The target was a DUF3127 domain-containing protein from Pedobacter.

Target sequence: MAKIELKGYILTVNQPETVGEKNTAKQTIIFKVPGYVDGFGDKKGQDEEWPLDILGDNVSKLNMTRDHQGKKAKCIVYVNGQKFTRKTDNTEGWIINAKLHEIQVFDDKPAQSSAPNNTGSTNSNW

Starting minibinder: QNSILDFLEGQSDEEILSFAYSVYTQLYGDSKEGERFFNRVETLLDNGKKREAEIYIQDKVEAL

Structure prediction before any mutation:
């Protein structure tokens, strides 16, 4: 099992929905991981968008809402990979399972003497 | 190397269900067969039949 850390921005917080006949809660977050900026200010690497599924009791525990969209966040994701062999034709397959374990959302408005809006130009702390 | 059954052994019901959801969405492609698969796993887990759920998952994945 791999534990990975994603740093970036919450793009989309979908409404919670249900799956299966037992109405298991499900919620999908689209998380943007921007490419890095090198020492010359140039963006390197592609931006990534990660669909992160939240299942079961974790939907209410993480309590993600549309108010979180656009905010900087850090995600802890557990990732498992598993190989299998099909009995029908002896071919191999692989499956990956990714679970959003934790999300920490950051407020992008520091406590300064400015107005309460996100309009401060000097508060870039990437 | 290791079977799906060996992978699932010792995991919680929620972890097994999460894996089943990944099987449903990645291998069944959101099909009616995938829905039946997921519902069966849920039912086995709700009835306390964890080992049977693990075996069912392995059998269905290997039969694809």

All structures and outcomes here were computed, and none was confirmed by experiment.

## Design 1: E42N

E42N probably made no difference to predicted binding, and the starting design remained the current lead. On binder helix 3, the shorter amide lost glutamate's hydrogen bond to the backbone of target E21, but still touched target K22 and hydrogen-bonded to T24. A negative charge therefore seemed dispensable here.

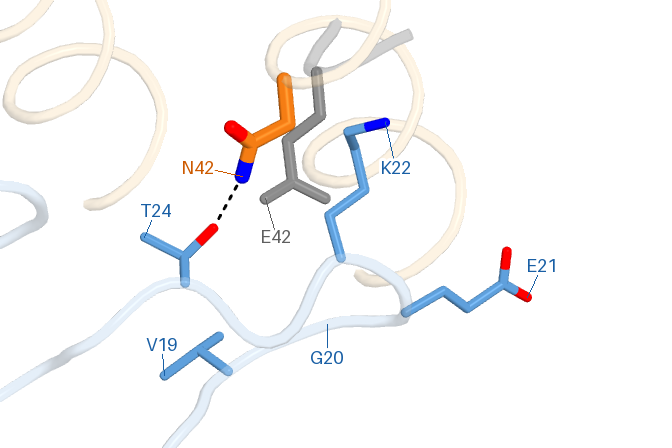
E42N beside target E21, K22 and T24, with the old side chain gray, the new one orange and target residues blue. Only one of the repeated predictions is pictured each time, with dashes for its possible hydrogen bonds; a bond that most other predictions lack is treated as absent in the text.

## Design 2: S22N

Against the target, S22N made for a worse predicted binder and was dropped. The serine, on helix 2, had rested against target N97 and hydrogen-bonded to it. With asparagine, the binder could not be placed reliably. The site may have had too little room for a larger polar group.

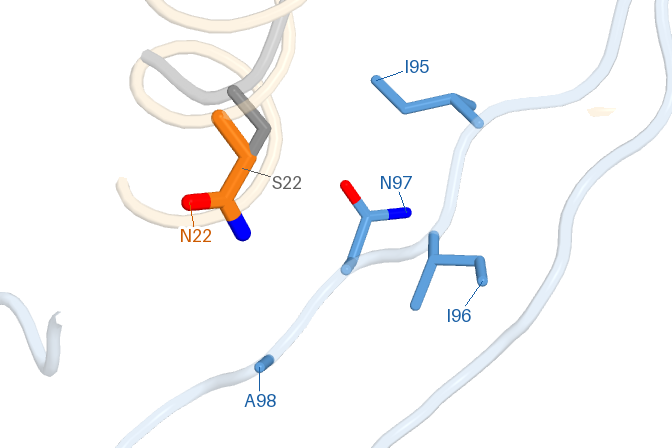
S22N near target I95, I96 and N97.

## Design 3: S3M/F38N/E62H

S3M/F38N/E62H was predicted to be binding-neutral and was not kept. Near the binder's N-terminus, M3 only grazed the target, as serine had. N38 gave up phenylalanine's packing on target V19 and G20, while H62, on helix 4, kept a backbone hydrogen bond to target K87 but lost the salt bridge. The binder shifted, bringing its E14 against target T24, so new contacts may have offset the losses.

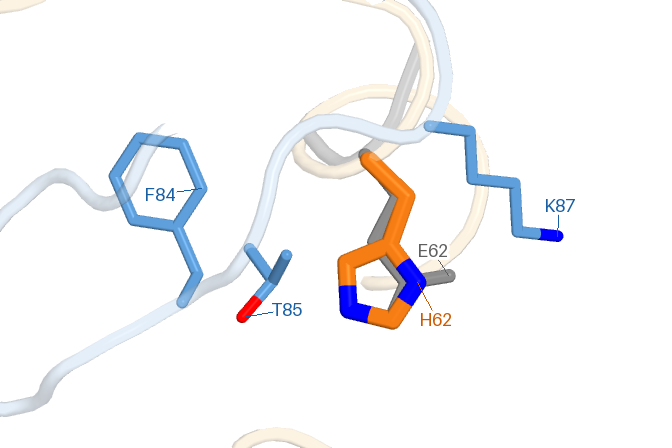
E62H near target F84, T85 and K87, with the old binder laid onto the new pose.

## Design 4: E14P/F19Y

According to the prediction, the E14P/F19Y variant bound less well than the current lead, which stayed. Proline removed a faint contact between helix 2 and target L55 through N58. Tyrosine gained a hydrogen bond to target Q82 but lost phenylalanine's packing on I95. Either that lost hydrophobic contact or proline's constraint on the backbone could have been responsible.

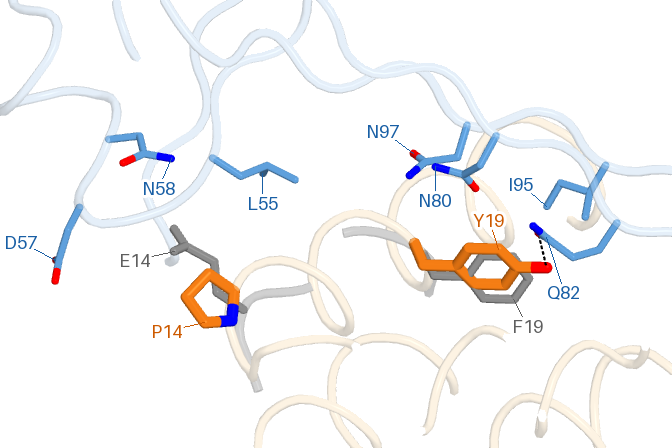
E14P/F19Y with target L55, D57, N58, Q82, I95 and N97.

## Design 5: L64Q

L64Q was predicted to improve binding, and it became the current lead. Both side chains at the binder's C-terminus merely brushed target R86 and T88. Elsewhere, binder Q26 gained packing on target I96, and binder V61 replaced V23 against target I95. Glutamine may have suited the polar surroundings, but its own contacts did not explain the gain.

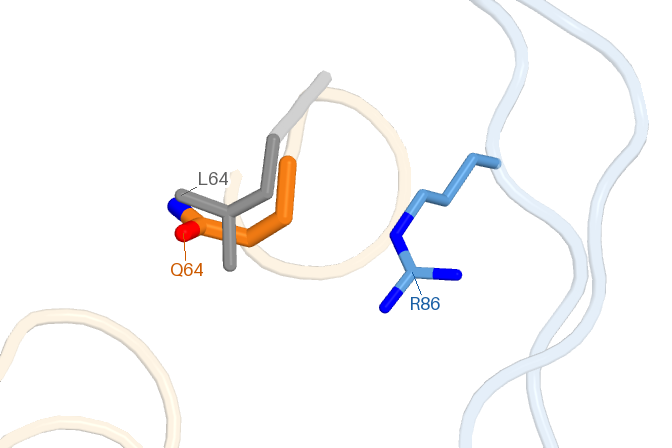
L64Q beside target R86.

## Design 6: V61L

Against the target, V61L made for a better predicted binder and was carried forward. On helix 4, valine had touched target F84 and I95, whereas leucine touched only F84. However, binder V23 and Q26 now packed on I95, and binder Q64 on F84. The larger side chain may have helped its neighbors settle around this hydrophobic patch.

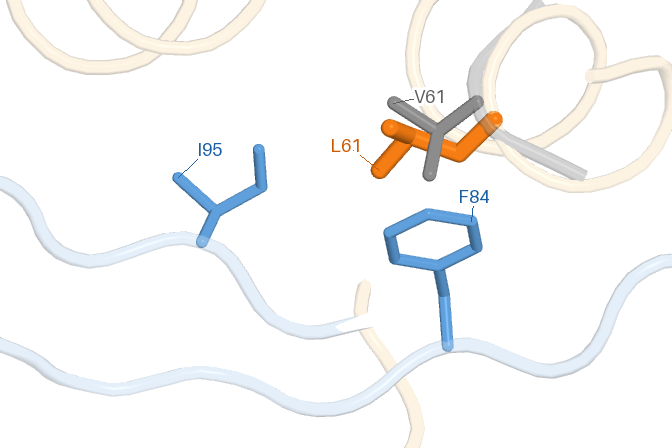
V61L with target F84 and I95.

## Design 7: Q26M

Q26M was a large loss for predicted binding and was discarded. On helix 2, glutamine had packed on target I95 and I96 and hydrogen-bonded to the I96 backbone. Methionine packed on target F84 and I95 but could not replace that bond. Binder L27 also lost both of those hydrophobic partners, and binder E15 its salt bridge to target K99. The amide apparently anchored the helix to the target strand.

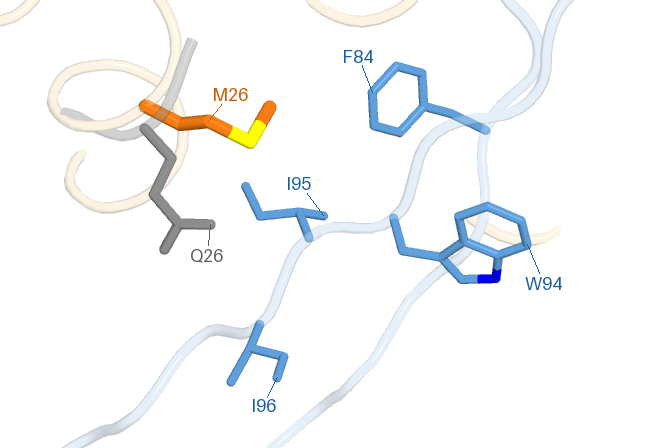
Q26M near target F84, I95 and I96.

## Design 8: N39Y

The N39Y variant was predicted to bind less well than the current lead and was set aside. Asparagine, on helix 3, had touched target G20 and E21 and hydrogen-bonded to the E21 backbone. Tyrosine lay against target E21 and K22 without that bond, suggesting that this loop preferred a compact polar partner.

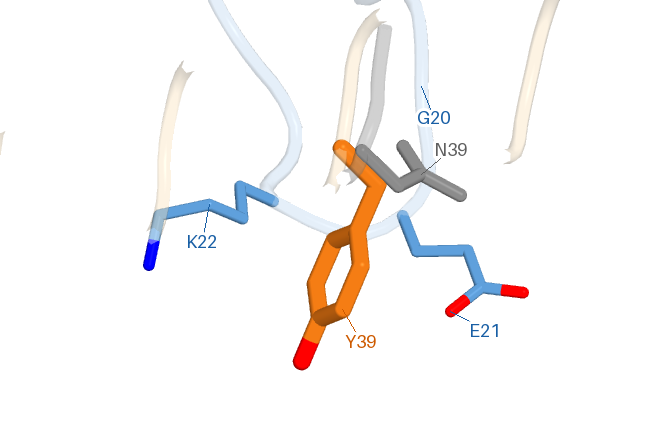
N39Y beside target G20, E21 and K22.

## Design 9: E62L

E62L was expected to impair binding and was not kept. Leucine preserved the packing and backbone hydrogen bond with target K87 but could not form the salt bridge, and binder Q26 slipped off target I95. The contacts did not establish whether the missing charge or leucine's shape mattered.

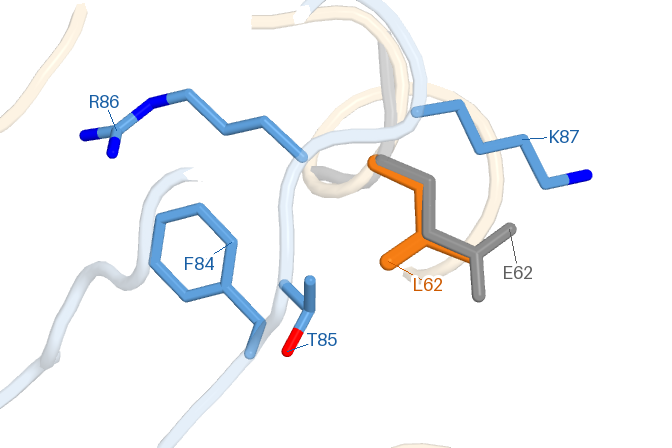
E62L near target T85, R86 and K87.

## Design 10: E14N/E15D/D46S

Against the target, E14N/E15D/D46S made for a better predicted binder and became the current lead. N14 exchanged a hydrogen bond to target N58 for one to the L55 backbone and touched G56. D15 kept the salt bridge to target K99 and added packing. S46, on helix 3, surrendered a salt bridge to target K22, while binder N39 and E42 gained hydrogen bonds to target E21. Shorter side chains may have allowed a closer fit, though no single edit could be credited.

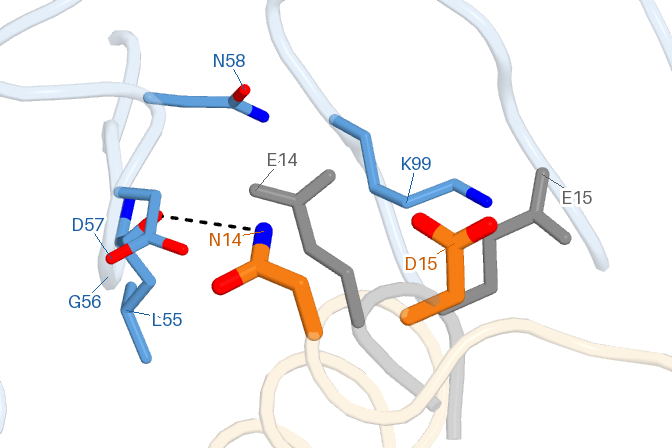
E14N/E15D with target L55, G56, N58 and K99.

## Design 11: I4Q/S22T

I4Q/S22T was a large predicted loss for binding and was dropped. On helix 1, glutamine lost isoleucine's light touch on target Q82 through F84. Threonine kept the hydrogen bond to target N97 and added contact with I95. As with S22N, crowding was plausible, but the contacts did not explain the size of the loss, and I4Q may have contributed.

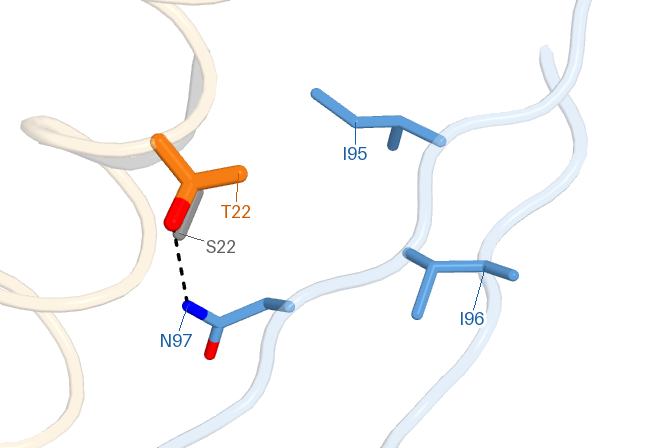
S22T near target I95, I96 and N97.

## Design 12: E62A

According to the prediction, the E62A variant bound about as well as the current lead, which was retained. Alanine lost the salt bridge to target K87 but kept the packing and backbone hydrogen bond. The charge thus appeared optional, and leucine's earlier penalty more likely reflected its hydrophobic bulk.

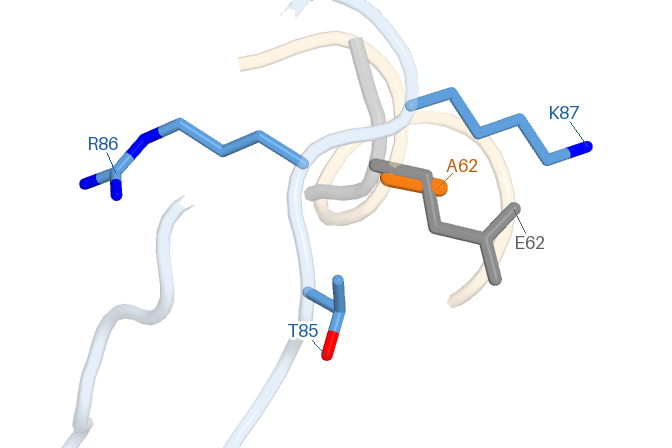
E62A beside target T85, R86 and K87.

## Design 13: F7M/E62L

F7M/E62L was predicted to weaken binding and was discarded. On helix 1, phenylalanine had covered target N80 and Q82, but methionine reached only Q82. L62 again lacked the salt bridge to target K87, and binder D15 lost its own to target K99. Because E62L had been unfavorable alone, the effect of F7M remained uncertain.

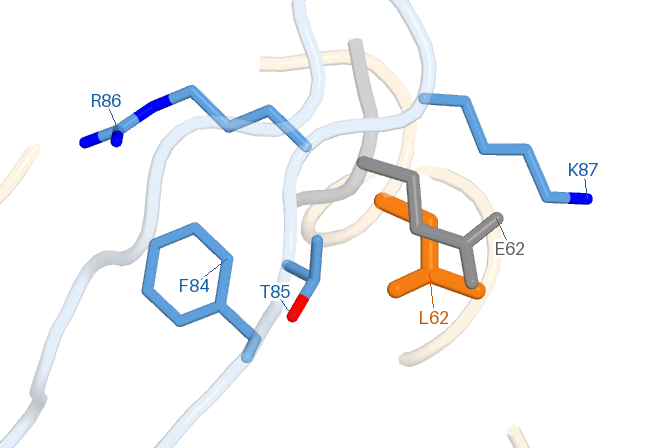
E62L with target F84, T85 and K87.

## Design 14: F19P/Y21F

Against the target, F19P/Y21F made for a far worse predicted binder and was not pursued. Binder F19 had packed on target Q82, I95 and N97, while binder Y21 had packed on target V19, K26 and L55 and hydrogen-bonded to K26. No dependable binding arrangement emerged for the variant. Proline may have distorted helix 2, and phenylalanine lacked tyrosine's hydroxyl, but these effects could not be separated.

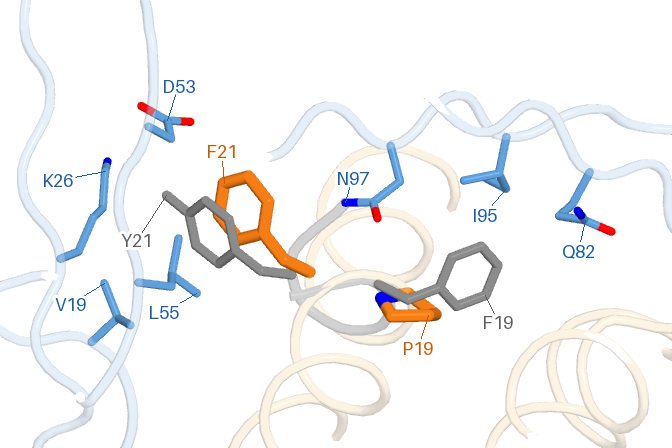
F19P/Y21F near target V19, K26, L55, Q82, I95 and N97, with the variant laid onto the earlier pose.

## Design 15: Y21I/Q26R

Y21I/Q26R was a severe loss for predicted binding and was dropped. The binder's position again became uncertain. Isoleucine removed the ring and hydroxyl that had engaged target V19, K26 and L55, and arginine put a long, charged group where an amide had bonded to the backbone of target I96. Either edit could have unseated helix 2.

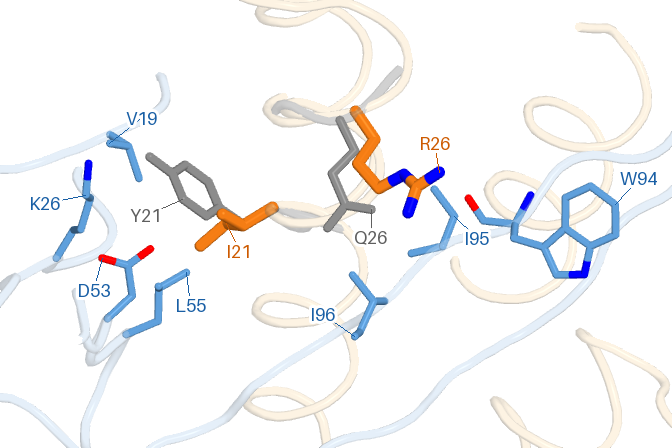
Y21I/Q26R near target V19, K26, L55, I95 and I96, with the variant laid onto the earlier pose.

## Design 16: Q1L/E42L

The Q1L/E42L variant was predicted to bind much less well than the current lead, which stayed. Binder position 1 made no lasting target contact either way. E42 had hydrogen-bonded to the backbone of target E21, K22 and T24 and to the T24 side chain, whereas leucine only packed on T24. Binder Y21 and F38 lost packing too. Since asparagine had been tolerated, the likely cause was lost hydrogen bonding rather than lost charge.

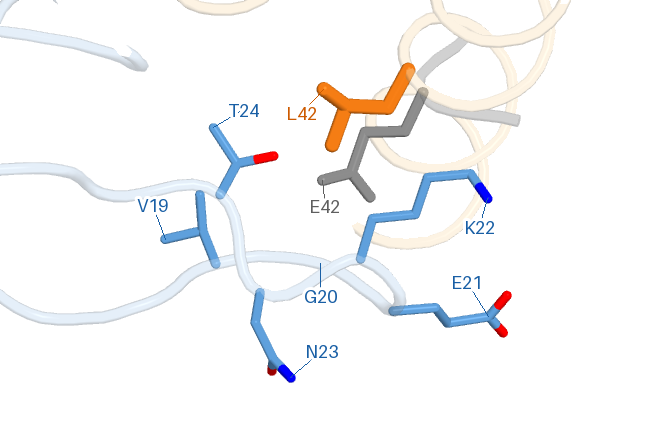
E42L beside target E21, K22 and T24.

## Design 17: L27E/F38W

L27E/F38W was predicted to strengthen binding, and it became the current lead. On helix 2, glutamate gave up leucine's contact with target I95 but stayed against F84 and formed a salt bridge with R86. On helix 3, tryptophan left target G20, kept the packing on V19 and T24, and hydrogen-bonded to the V19 backbone. Each edit combined packing with a new polar interaction, and either or both may have helped.

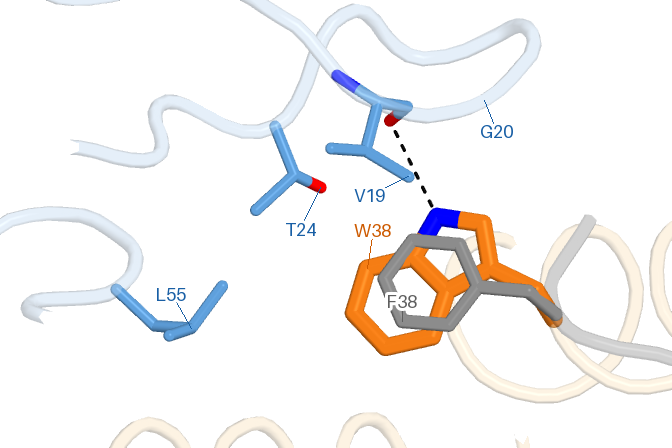
F38W with target V19, G20 and T24.

## Design 18: I4L/E62I

Against the target, I4L/E62I made for a much worse predicted binder and was set aside. L4 packed on target Q82 just as isoleucine had. I62, however, lost both the salt bridge and the backbone hydrogen bond with target K87, hardly reaching that residue. Its branching close to the backbone may have disrupted a contact that even alanine preserved, although I4L was not tested alone.

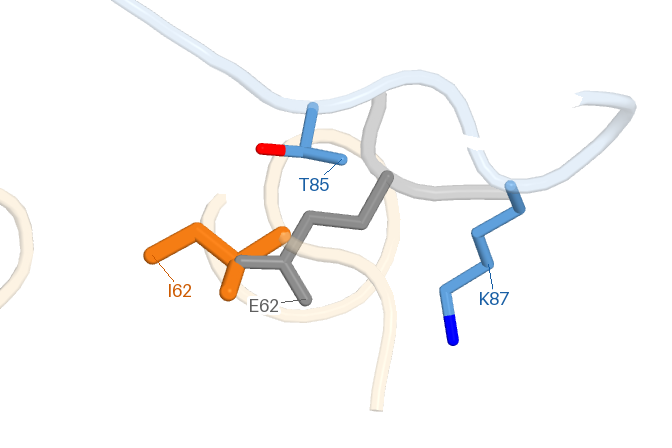
E62I near target T85 and K87.

## Design 19: E27L/W38F/E62L

E27L/W38F/E62L was a predicted loss for binding and was not kept. The reversions restored packing on target I95 and G20 but removed the salt bridge to R86 and the hydrogen bond to the V19 backbone. L62 again gave up the salt bridge to target K87. With that unfavorable edit present, the cost of the reversions could not be isolated.

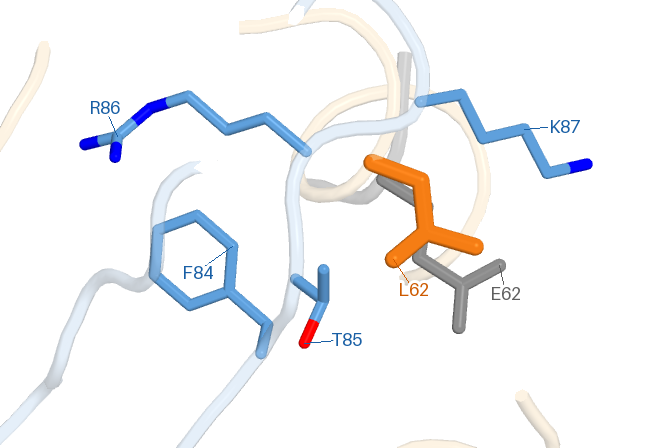
E62L beside target T85, R86 and K87.

## What the target wanted

Design 17 was the best overall. It carried E14N/E15D/L27E/F38W/D46S/V61L/L64Q, had a confidently modelled interface and was predicted to bind far better than the starting design.

Final sequence: QNSILDFLEGQSDNDILSFAYSVYTQEYGDSKEGERFWNRVETLLSNGKKREAEIYIQDKLEAQ

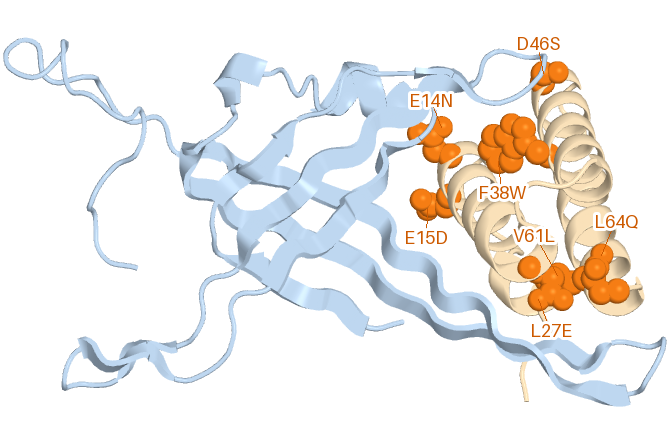
The final complex, with the target pale blue, the binder pale orange and side chains that differ from the start as orange spheres.

The predictions favored an intact helix 2 at the center of the interface, with small S18 and S22 hydrogen-bonding to target N97 and the Q26 amide meeting the backbone of target I96. Aromatic F19 and Y21 flanked these contacts, and binder L61 joined F19 and V23 around target I95 while also covering F84. The best design placed acids at binder positions 15 and 27, facing target K99 and R86.

On helix 3, the predictions favored hydrogen-bonding side chains along target V19 through T24: tryptophan at 38, asparagine at 39, and glutamate or asparagine at 42. At binder position 62, the backbone bond to target K87 appeared more important than the charge, and polar glutamine was preferred to leucine at 64.

The predictions argued against enlarging binder S22, putting proline in helix 2, replacing the polar groups at 26, 39 or 42 with largely hydrophobic ones, and placing leucine or isoleucine at 62.